An edge of protein surface where carboxylates lie among exposed aliphatic side chains poses an awkward chemical problem: a binder has to cover the greasy patches without stripping water from acids it cannot compensate. The target here, a polymer-forming cytoskeletal protein from Stappiaceae, presented such a site across its strands and loops, and the binder was an antibody Fv.

Target sequence: MKEFNGVSSSHYIADEDMDFHGIAEAGLTIRRGVTVNLHGILQGPVIVEPDASLTVFGLIEGEIDDRGGKIVVHGLTDKDAGENITP

Starting Fv: VH: QVQLVQSGAEVKKPGASVKVSCKASGYTFTDLIIHWVRQAPGQGLEWMGRIIISVDHTKYAPRLQDRVTMTRDTSTSTVYMELSSLRSEDTAVYYCASNRRLRFYWGQGTTVTVSS VL: DVVMTQSPLSLPVTLGQPASISCKSSQSIDPELQRLGFNWFQQRPGQSPRRLIYQASKRLPGVPDRFSGSGSGTDFTLKISRVEAEDVGVYYCLQGYKGRYLFGQGTRLEIK

Structure prediction before any mutation:
Amino acid sequence: MKEFNGVSSSHYIADEDMDFHGIAEAGLTIRRGVTVNLHGILQGPVIVEPDASLTVFGLIEGEIDDRGGKIVVHGLTDKDAGENITP
Amino acid sequence: QVQLVQSGAEVKKPGASVKVSCKASGYTFTDLIIHWVRQAPGQGLEWMGRIIISVDHTKYAPRLQDRVTMTRDTSTSTVYMELSSLRSEDTAVYYCASNRRLRFYWGQGTTVTVSS
Amino acid sequence: DVVMTQSPLSLPVTLGQPASISCKSSQSIDPELQRLGFNWFQQRPGQSPRRLIYQASKRLPGVPDRFSGSGSGTDFTLKISRVEAEDVGVYYCLQGYKGRYLFGQGTRLEIK
């Protein structure tokens, strides 16, 4: 599985299954059918395209724009992260 | 929920530095991202920068990057903003803030007056 | 320099009348990212700012229905359908992008 461990100051496009450990400062898009495991930190919007999958272990500052994907929250981050993230 | 309490008002001379503290409570400190925003008299809000507490990662407004430093002390759940080489136009109310879920949680503000 | 330009800067309004505030970004980015990171704040006299609108058009819980946000591209609008006395204050747009926030200059809403 692809890994990212750096800091992205531009909007990050996940177009293949990946483990995200870094920082995305301009948000992230998960392309159709792609699976992202988030261990890192996202600032800005998260776009989940149809049939994409997001599993959150890390931190999101911003809102998730869910366009027909699957979102699962497993992290120990607080329970008041957006309506689209539940423990 | 998140509560942010700031240090008291400061009066400084041009050329000096000021260090404003922001103590967080009511939430896990290391899960916070703390922003600093200032407001000069009769002016709008100016974002100064932010610190991601868990990884001690900072980003500053380009206009202030050479003069601002943000640090944290996890043992006291406190963030510091230091602004150096003060000028009269740095006279403002300085706020710390945390952007959580749908709400910004703001400190009470710290007035910094720069006068000769 | 990237700026958020609000108009008008001063907005005297009669109670019960509509109000409209414009905010334009000098930076063109992906239109969806611009919209998704766009916010409106209200600062009442003597109070800290509070968020009213996020993602350009979504009201926070507890924000009255008379507030609405719209816009796309670099141009955004906040409308108040009927101004009430409690609406007095300064209104700011905010663009979030690349780990930075950028405020407009503010629009002071006053009752005539």

All structures and changes in binding described here were computed, and none was checked by experiment. Binder residues carry HC or LC for the heavy or light chain, while unprefixed residues belong to the target. Numbering runs sequentially along each chain and follows no antibody scheme.

## Step 1: HC D31Y

The predicted binding call for HC D31Y was a loss. In CDR-H1, the aspartate had only grazed L59 and T77, whereas the tyrosine lay against L76, and HC R101 gained a backbone hydrogen bond with D78. These added contacts did not explain the loss.

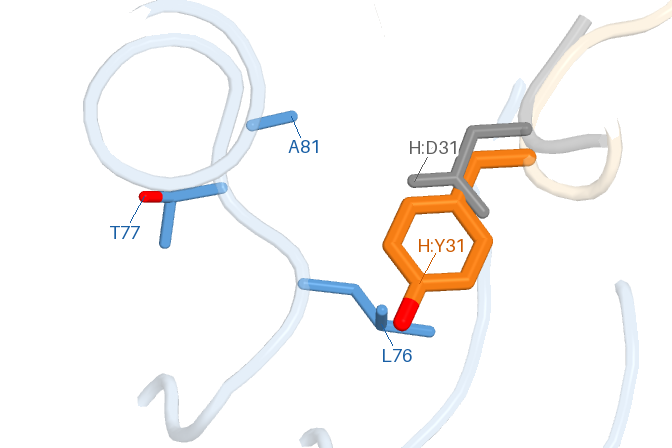
HC D31Y, with the old side chain in gray, the new one in orange, and target residues L76, T77 and A81 in blue. Each close-up shows one of several predicted models, with close polar atoms joined by dashes; the description keeps to bonds found in a majority of the models.

## Step 2: LC L33F

Our calculations indicated that LC L33F strongly disfavored complex formation. The CDR-L1 leucine had rested on H11, and the variant could not be placed reliably on the target. The larger, rigid ring may not have fitted the available space.

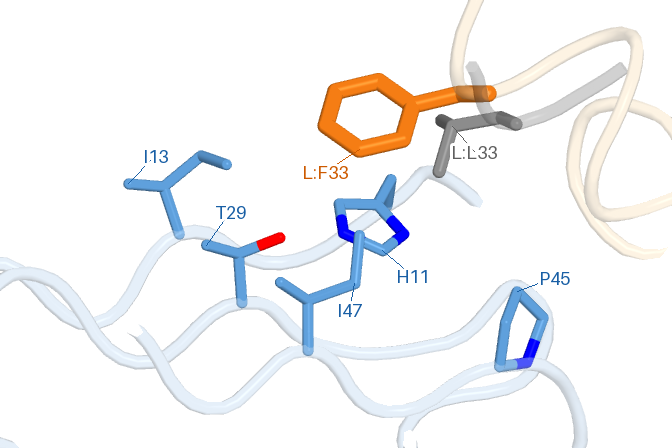
LC L33F with target residues H11, P45 and I47.

## Step 3: HC R50N

The binder with HC R50N was predicted to fall far short of the parent sequence. This CDR-H2 arginine had formed a salt bridge with E25 while lying along Q43 and hydrogen bonding to it. Asparagine gave no dependable complex, plausibly because it lacks both the charge and the reach.

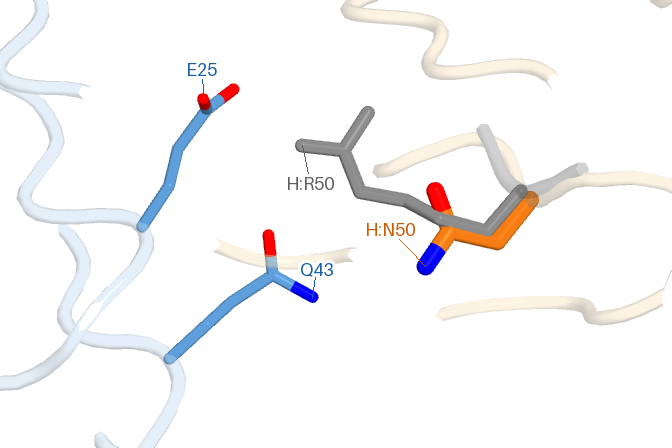
HC R50N, laid onto the earlier design's pose, with target residues E25 and Q43.

## Step 4: HC V55T

The HC V55T variant showed reduced binding in the model. The CDR-H2 valine had made hydrophobic contact with I41, and with threonine the binding mode became uncertain. The two are nearly identical in shape, so the likely cost was a hydroxyl facing a nonpolar surface.

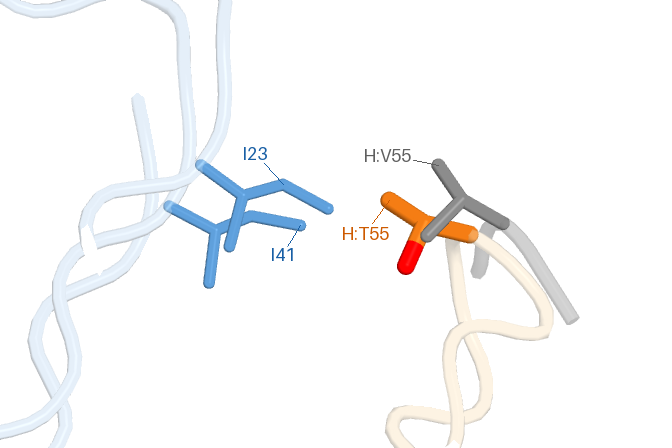
HC V55T, laid onto the earlier design's pose, with target residues I23 and I41.

## Step 5: LC G37E

Under LC G37E, predicted affinity rose sharply, and this variant became the parent sequence. The CDR-L1 glycine had made no lasting contact, but glutamate reached G44 and P45. LC Q55 gained a hydrogen bond to E63, while HC L102 lost its contact there. On so acidic a target, the benefit probably came from filling space rather than from charge.

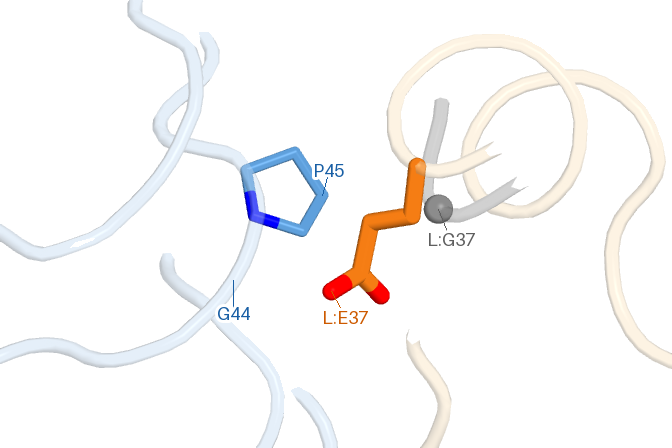
LC G37E with target residues G44 and P45.

## Step 6: HC Y27N

HC Y27N gave a weaker predicted hit than the parent sequence. The CDR-H1 tyrosine had brushed L76 and D80, and asparagine made no persistent contact. Such marginal contacts hardly explained the loss, so the ring may also have supported the loop.

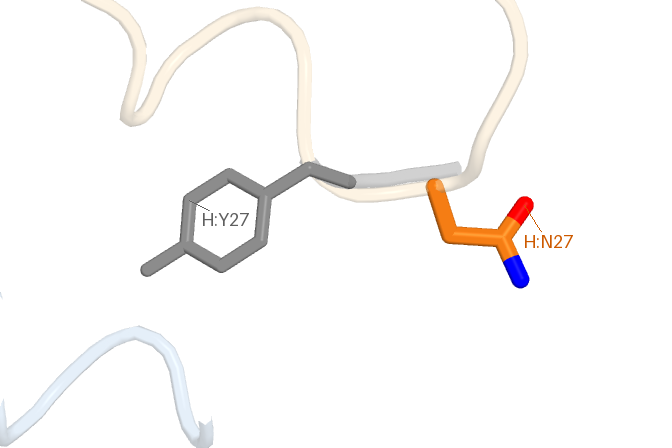
HC Y27N, with the old binder laid onto the new pose and no target residue close enough to draw.

## Step 7: HC R101Y

For HC R101Y, the computed call was essentially no change, and the substitution was not kept. The CDR-H3 arginine had leaned on A81 and hydrogen bonded to its backbone. Tyrosine retained only the packing, suggesting that bulk mattered more here than the charge or that bond.

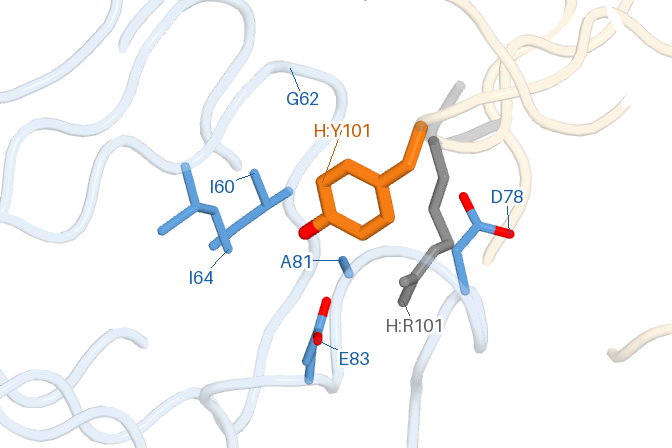
HC R101Y with target residues including D78, A81 and E83.

## Step 8: HC K59Y

By our calculations, HC K59Y weighed heavily against complex formation. The CDR-H2 lysine had been salt-bridged to E25, and the tyrosine variant found no convincing placement. As with HC R50N, removing a positive partner of E25 appeared costly.

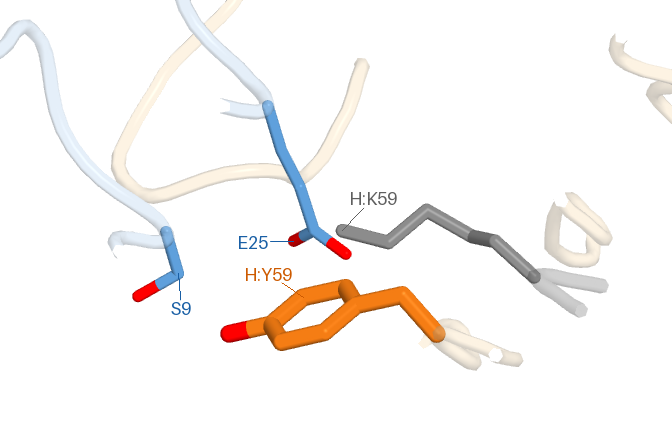
HC K59Y with target residues S9 and E25.

## Step 9: HC V55M

The binder with HC V55M was expected to underperform the parent sequence by a wide margin. Methionine still touched I41, but HC R50 lost its salt bridge to E25, and both it and HC I33 lost packing against Q43. LC E37 gained a hydrogen bond to the E63 backbone while approaching that residue's charge. The longer side chain probably displaced its neighbors, so with the threonine result this position seemed to need something both compact and nonpolar.

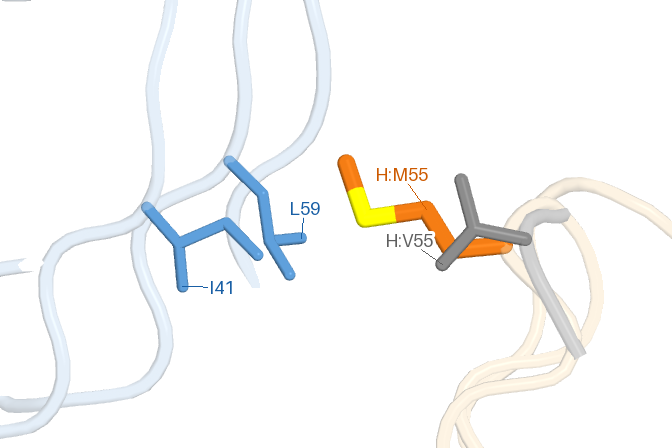
HC V55M, with the old binder laid onto the new pose, beside target residues I41 and L59.

## Step 10: HC N99S

The HC N99S variant showed lower predicted binding. Asparagine in CDR-H3 had sat against E61, whereas serine only skimmed E61 and D78. Although HC K59 gained packing with E25, the hydrogen bond from LC Y101 to E61 disappeared. Serine was probably too short to cover this spot.

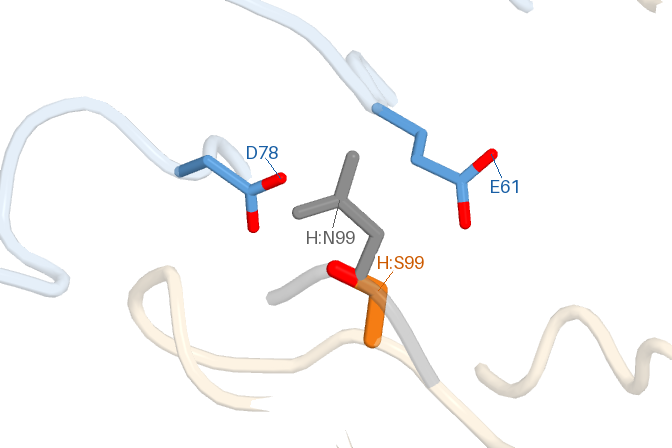
HC N99S with target residues E61 and D78.

## Step 11: HC R101G

With HC R101G, modelled affinity went down. Glycine gave up the A81 contacts and scarcely reached D78. LC K98 picked up A26, but HC I33 left Q43, and both the LC R51 salt bridge to E63 and the LC Y101 bond to E61 were lost. Since tyrosine had been tolerated, lost bulk or added loop flexibility was the likelier cause than lost charge.

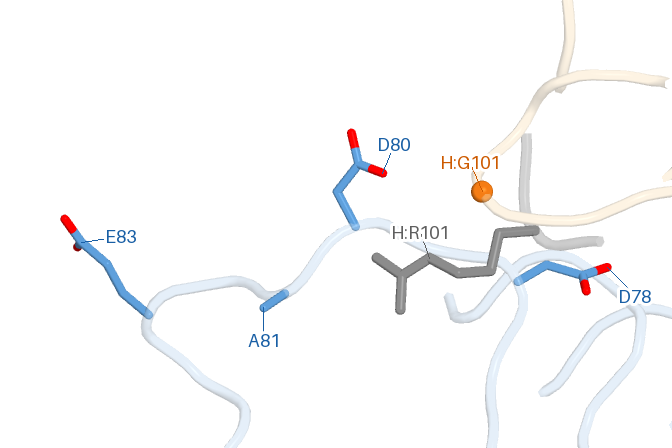
HC R101G with target residues D78, D80, A81 and E83.

## Step 12: HC Y105Q

HC Y105Q was computed to be a comparable hit to the parent sequence, which was retained. Neither residue at this CDR-H3 position engaged the target steadily. HC K59 gained packing with E25, while LC R51 and LC Y101 lost their links to E63 and E61, so those links alone apparently did not decide an outcome.

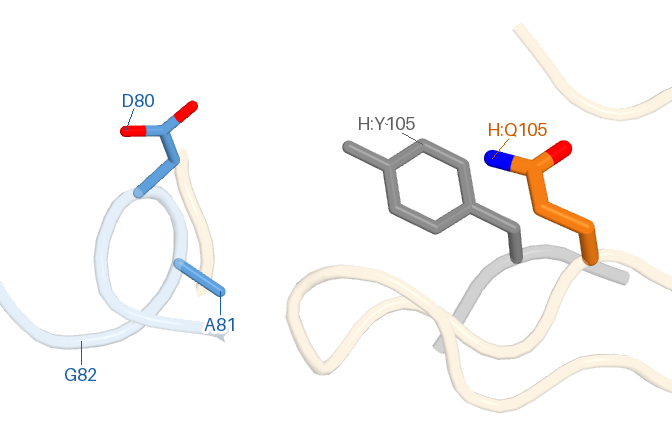
HC Y105Q with target residues D80, A81 and G82.

## Step 13: HC D31M

The predicted call for HC D31M was a gain, and it joined LC G37E in the parent sequence. Aspartate had made glancing contact with L59 and L76; methionine settled onto L59, although HC H57 lost contact with V7. A flexible nonpolar chain plausibly suited that leucine, whereas the tyrosine tried earlier had gone to L76.

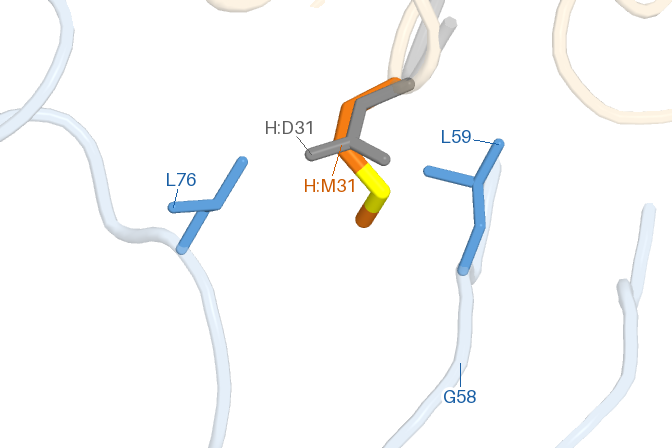
HC D31M with target residues G58, L59 and L76.

## Step 14: LC Y54Q

The calculations indicated that LC Y54Q disfavored the complex. This framework tyrosine had lain against E63, which glutamine hardly reached. The LC R51 salt bridge to E63 also went, although HC K59 gained packing with E25. The ring may have helped hold E63 in position.

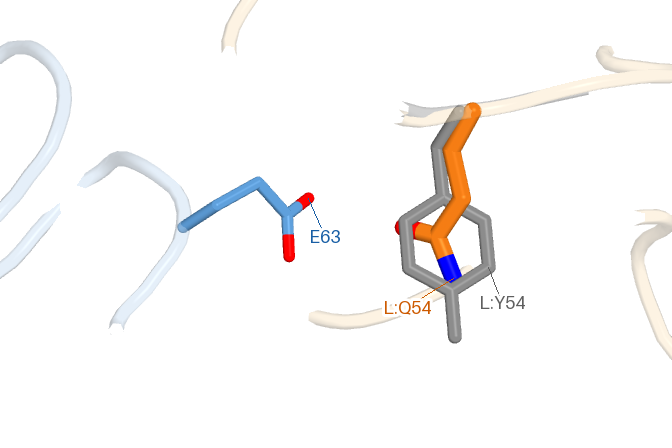
LC Y54Q with target residue E63.

## Step 15: HC N99G

The binder with HC N99G was predicted to trail far behind the parent sequence. Packing against E61 dwindled to faint contact with E61 and D78, though HC Y27 now rested on L76. Glycine extended the trend seen with serine, perhaps leaving a gap and loosening CDR-H3.

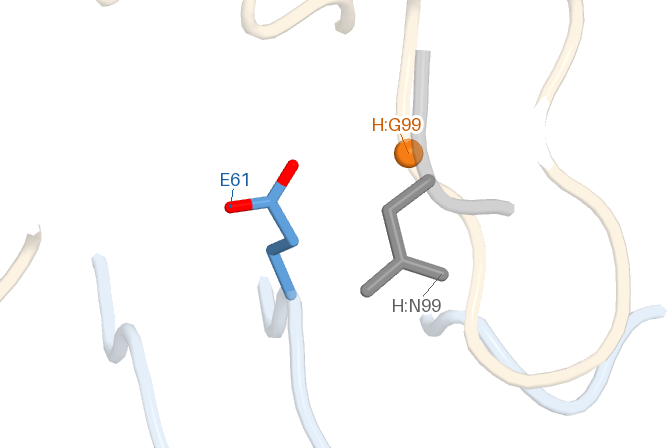
HC N99G with target residue E61.

## Step 16: LC L36D

The LC L36D variant showed greatly reduced computed binding. The CDR-L1 leucine had covered P45, I47 and D65, and with aspartate no trustworthy arrangement emerged. A carboxylate there would presumably be poorly solvated by the hydrophobic patch and repelled by D65.

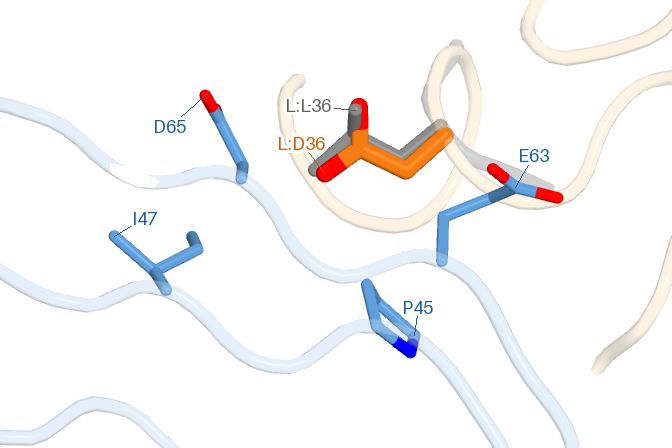
LC L36D, laid onto the earlier design's pose, with target residues P45, I47, E63 and D65.

## Step 17: HC N99R

Under HC N99R, predicted affinity went up, and the substitution entered the parent sequence. Arginine kept the asparagine's contact with E61, extended it to G62 and formed a salt bridge with E63. LC E37 now lay close to E63 too, a repulsion the new cation may have eased. Length and positive charge seemed to supply what serine and glycine could not.

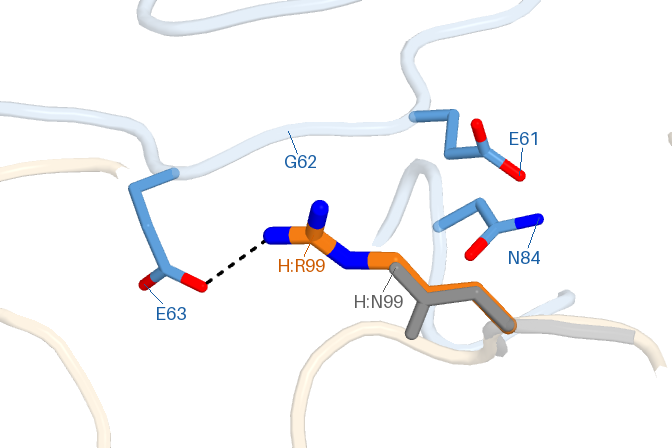
HC N99R with target residues E61, G62, E63 and N84.

## Step 18: HC Y105M

HC Y105M gave a predicted hit on a par with the parent sequence and was not carried forward. Like tyrosine and glutamine, methionine had no stable target contact. Elsewhere, HC Y27 met L76, HC H57 and HC K59 added contacts with E25, and HC R50 lost packing against Q43, to no evident net effect.

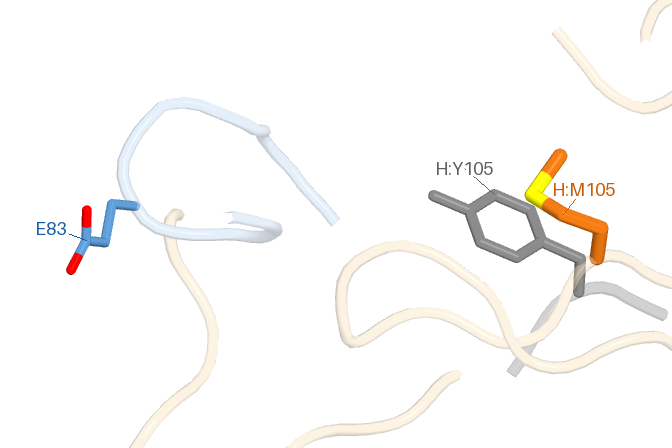
HC Y105M with target residue E83.

## The resulting design

The best design combined LC G37E, HC D31M and HC N99R. Its interface was modelled with confidence, and it was predicted to bind far better than the starting Fv.

Final Fv: VH: QVQLVQSGAEVKKPGASVKVSCKASGYTFTMLIIHWVRQAPGQGLEWMGRIIISVDHTKYAPRLQDRVTMTRDTSTSTVYMELSSLRSEDTAVYYCASRRRLRFYWGQGTTVTVSS VL: DVVMTQSPLSLPVTLGQPASISCKSSQSIDPELQRLEFNWFQQRPGQSPRRLIYQASKRLPGVPDRFSGSGSGTDFTLKISRVEAEDVGVYYCLQGYKGRYLFGQGTRLEIK

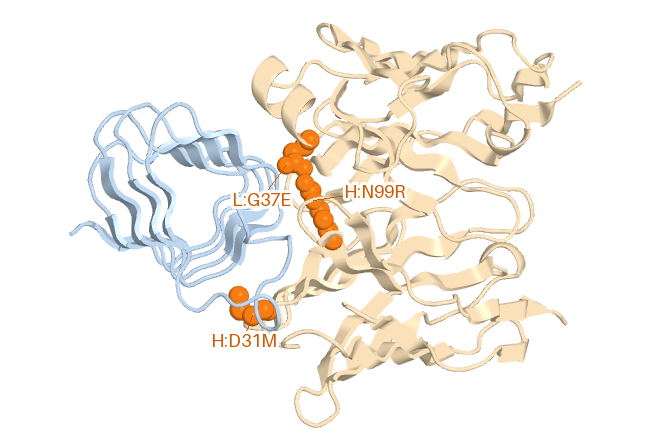
The whole final complex, with the target in pale blue, the binder in pale orange, and side chains that differ from the start as orange spheres.

The predictions favored meeting this target's acids with long cations: HC R50 and HC K59 at E25, and HC R99 alongside LC R51 at E63. E61 took hydrogen bonds from HC H35 and LC Y101, neither of which was varied. Around these, the models preferred fitted aliphatic side chains, with HC M31 on L59, LC L33 on H11 and LC L36 over P45 and I47. Valine did best at HC 55, although its I41 contact was not evident in the final model. Packing also seemed to count at LC E37, against G44 and P45, and at the ring of LC Y54. HC 101 accepted either large residue, and HC 105 was indifferent to those tried.

The predictions argued against removing the cations at E25, shortening HC 99, putting glycine at HC 101 or asparagine at HC 27, setting polar groups against the hydrophobic patches, and introducing a ring at LC 33 or HC 31 or a longer chain at HC 55.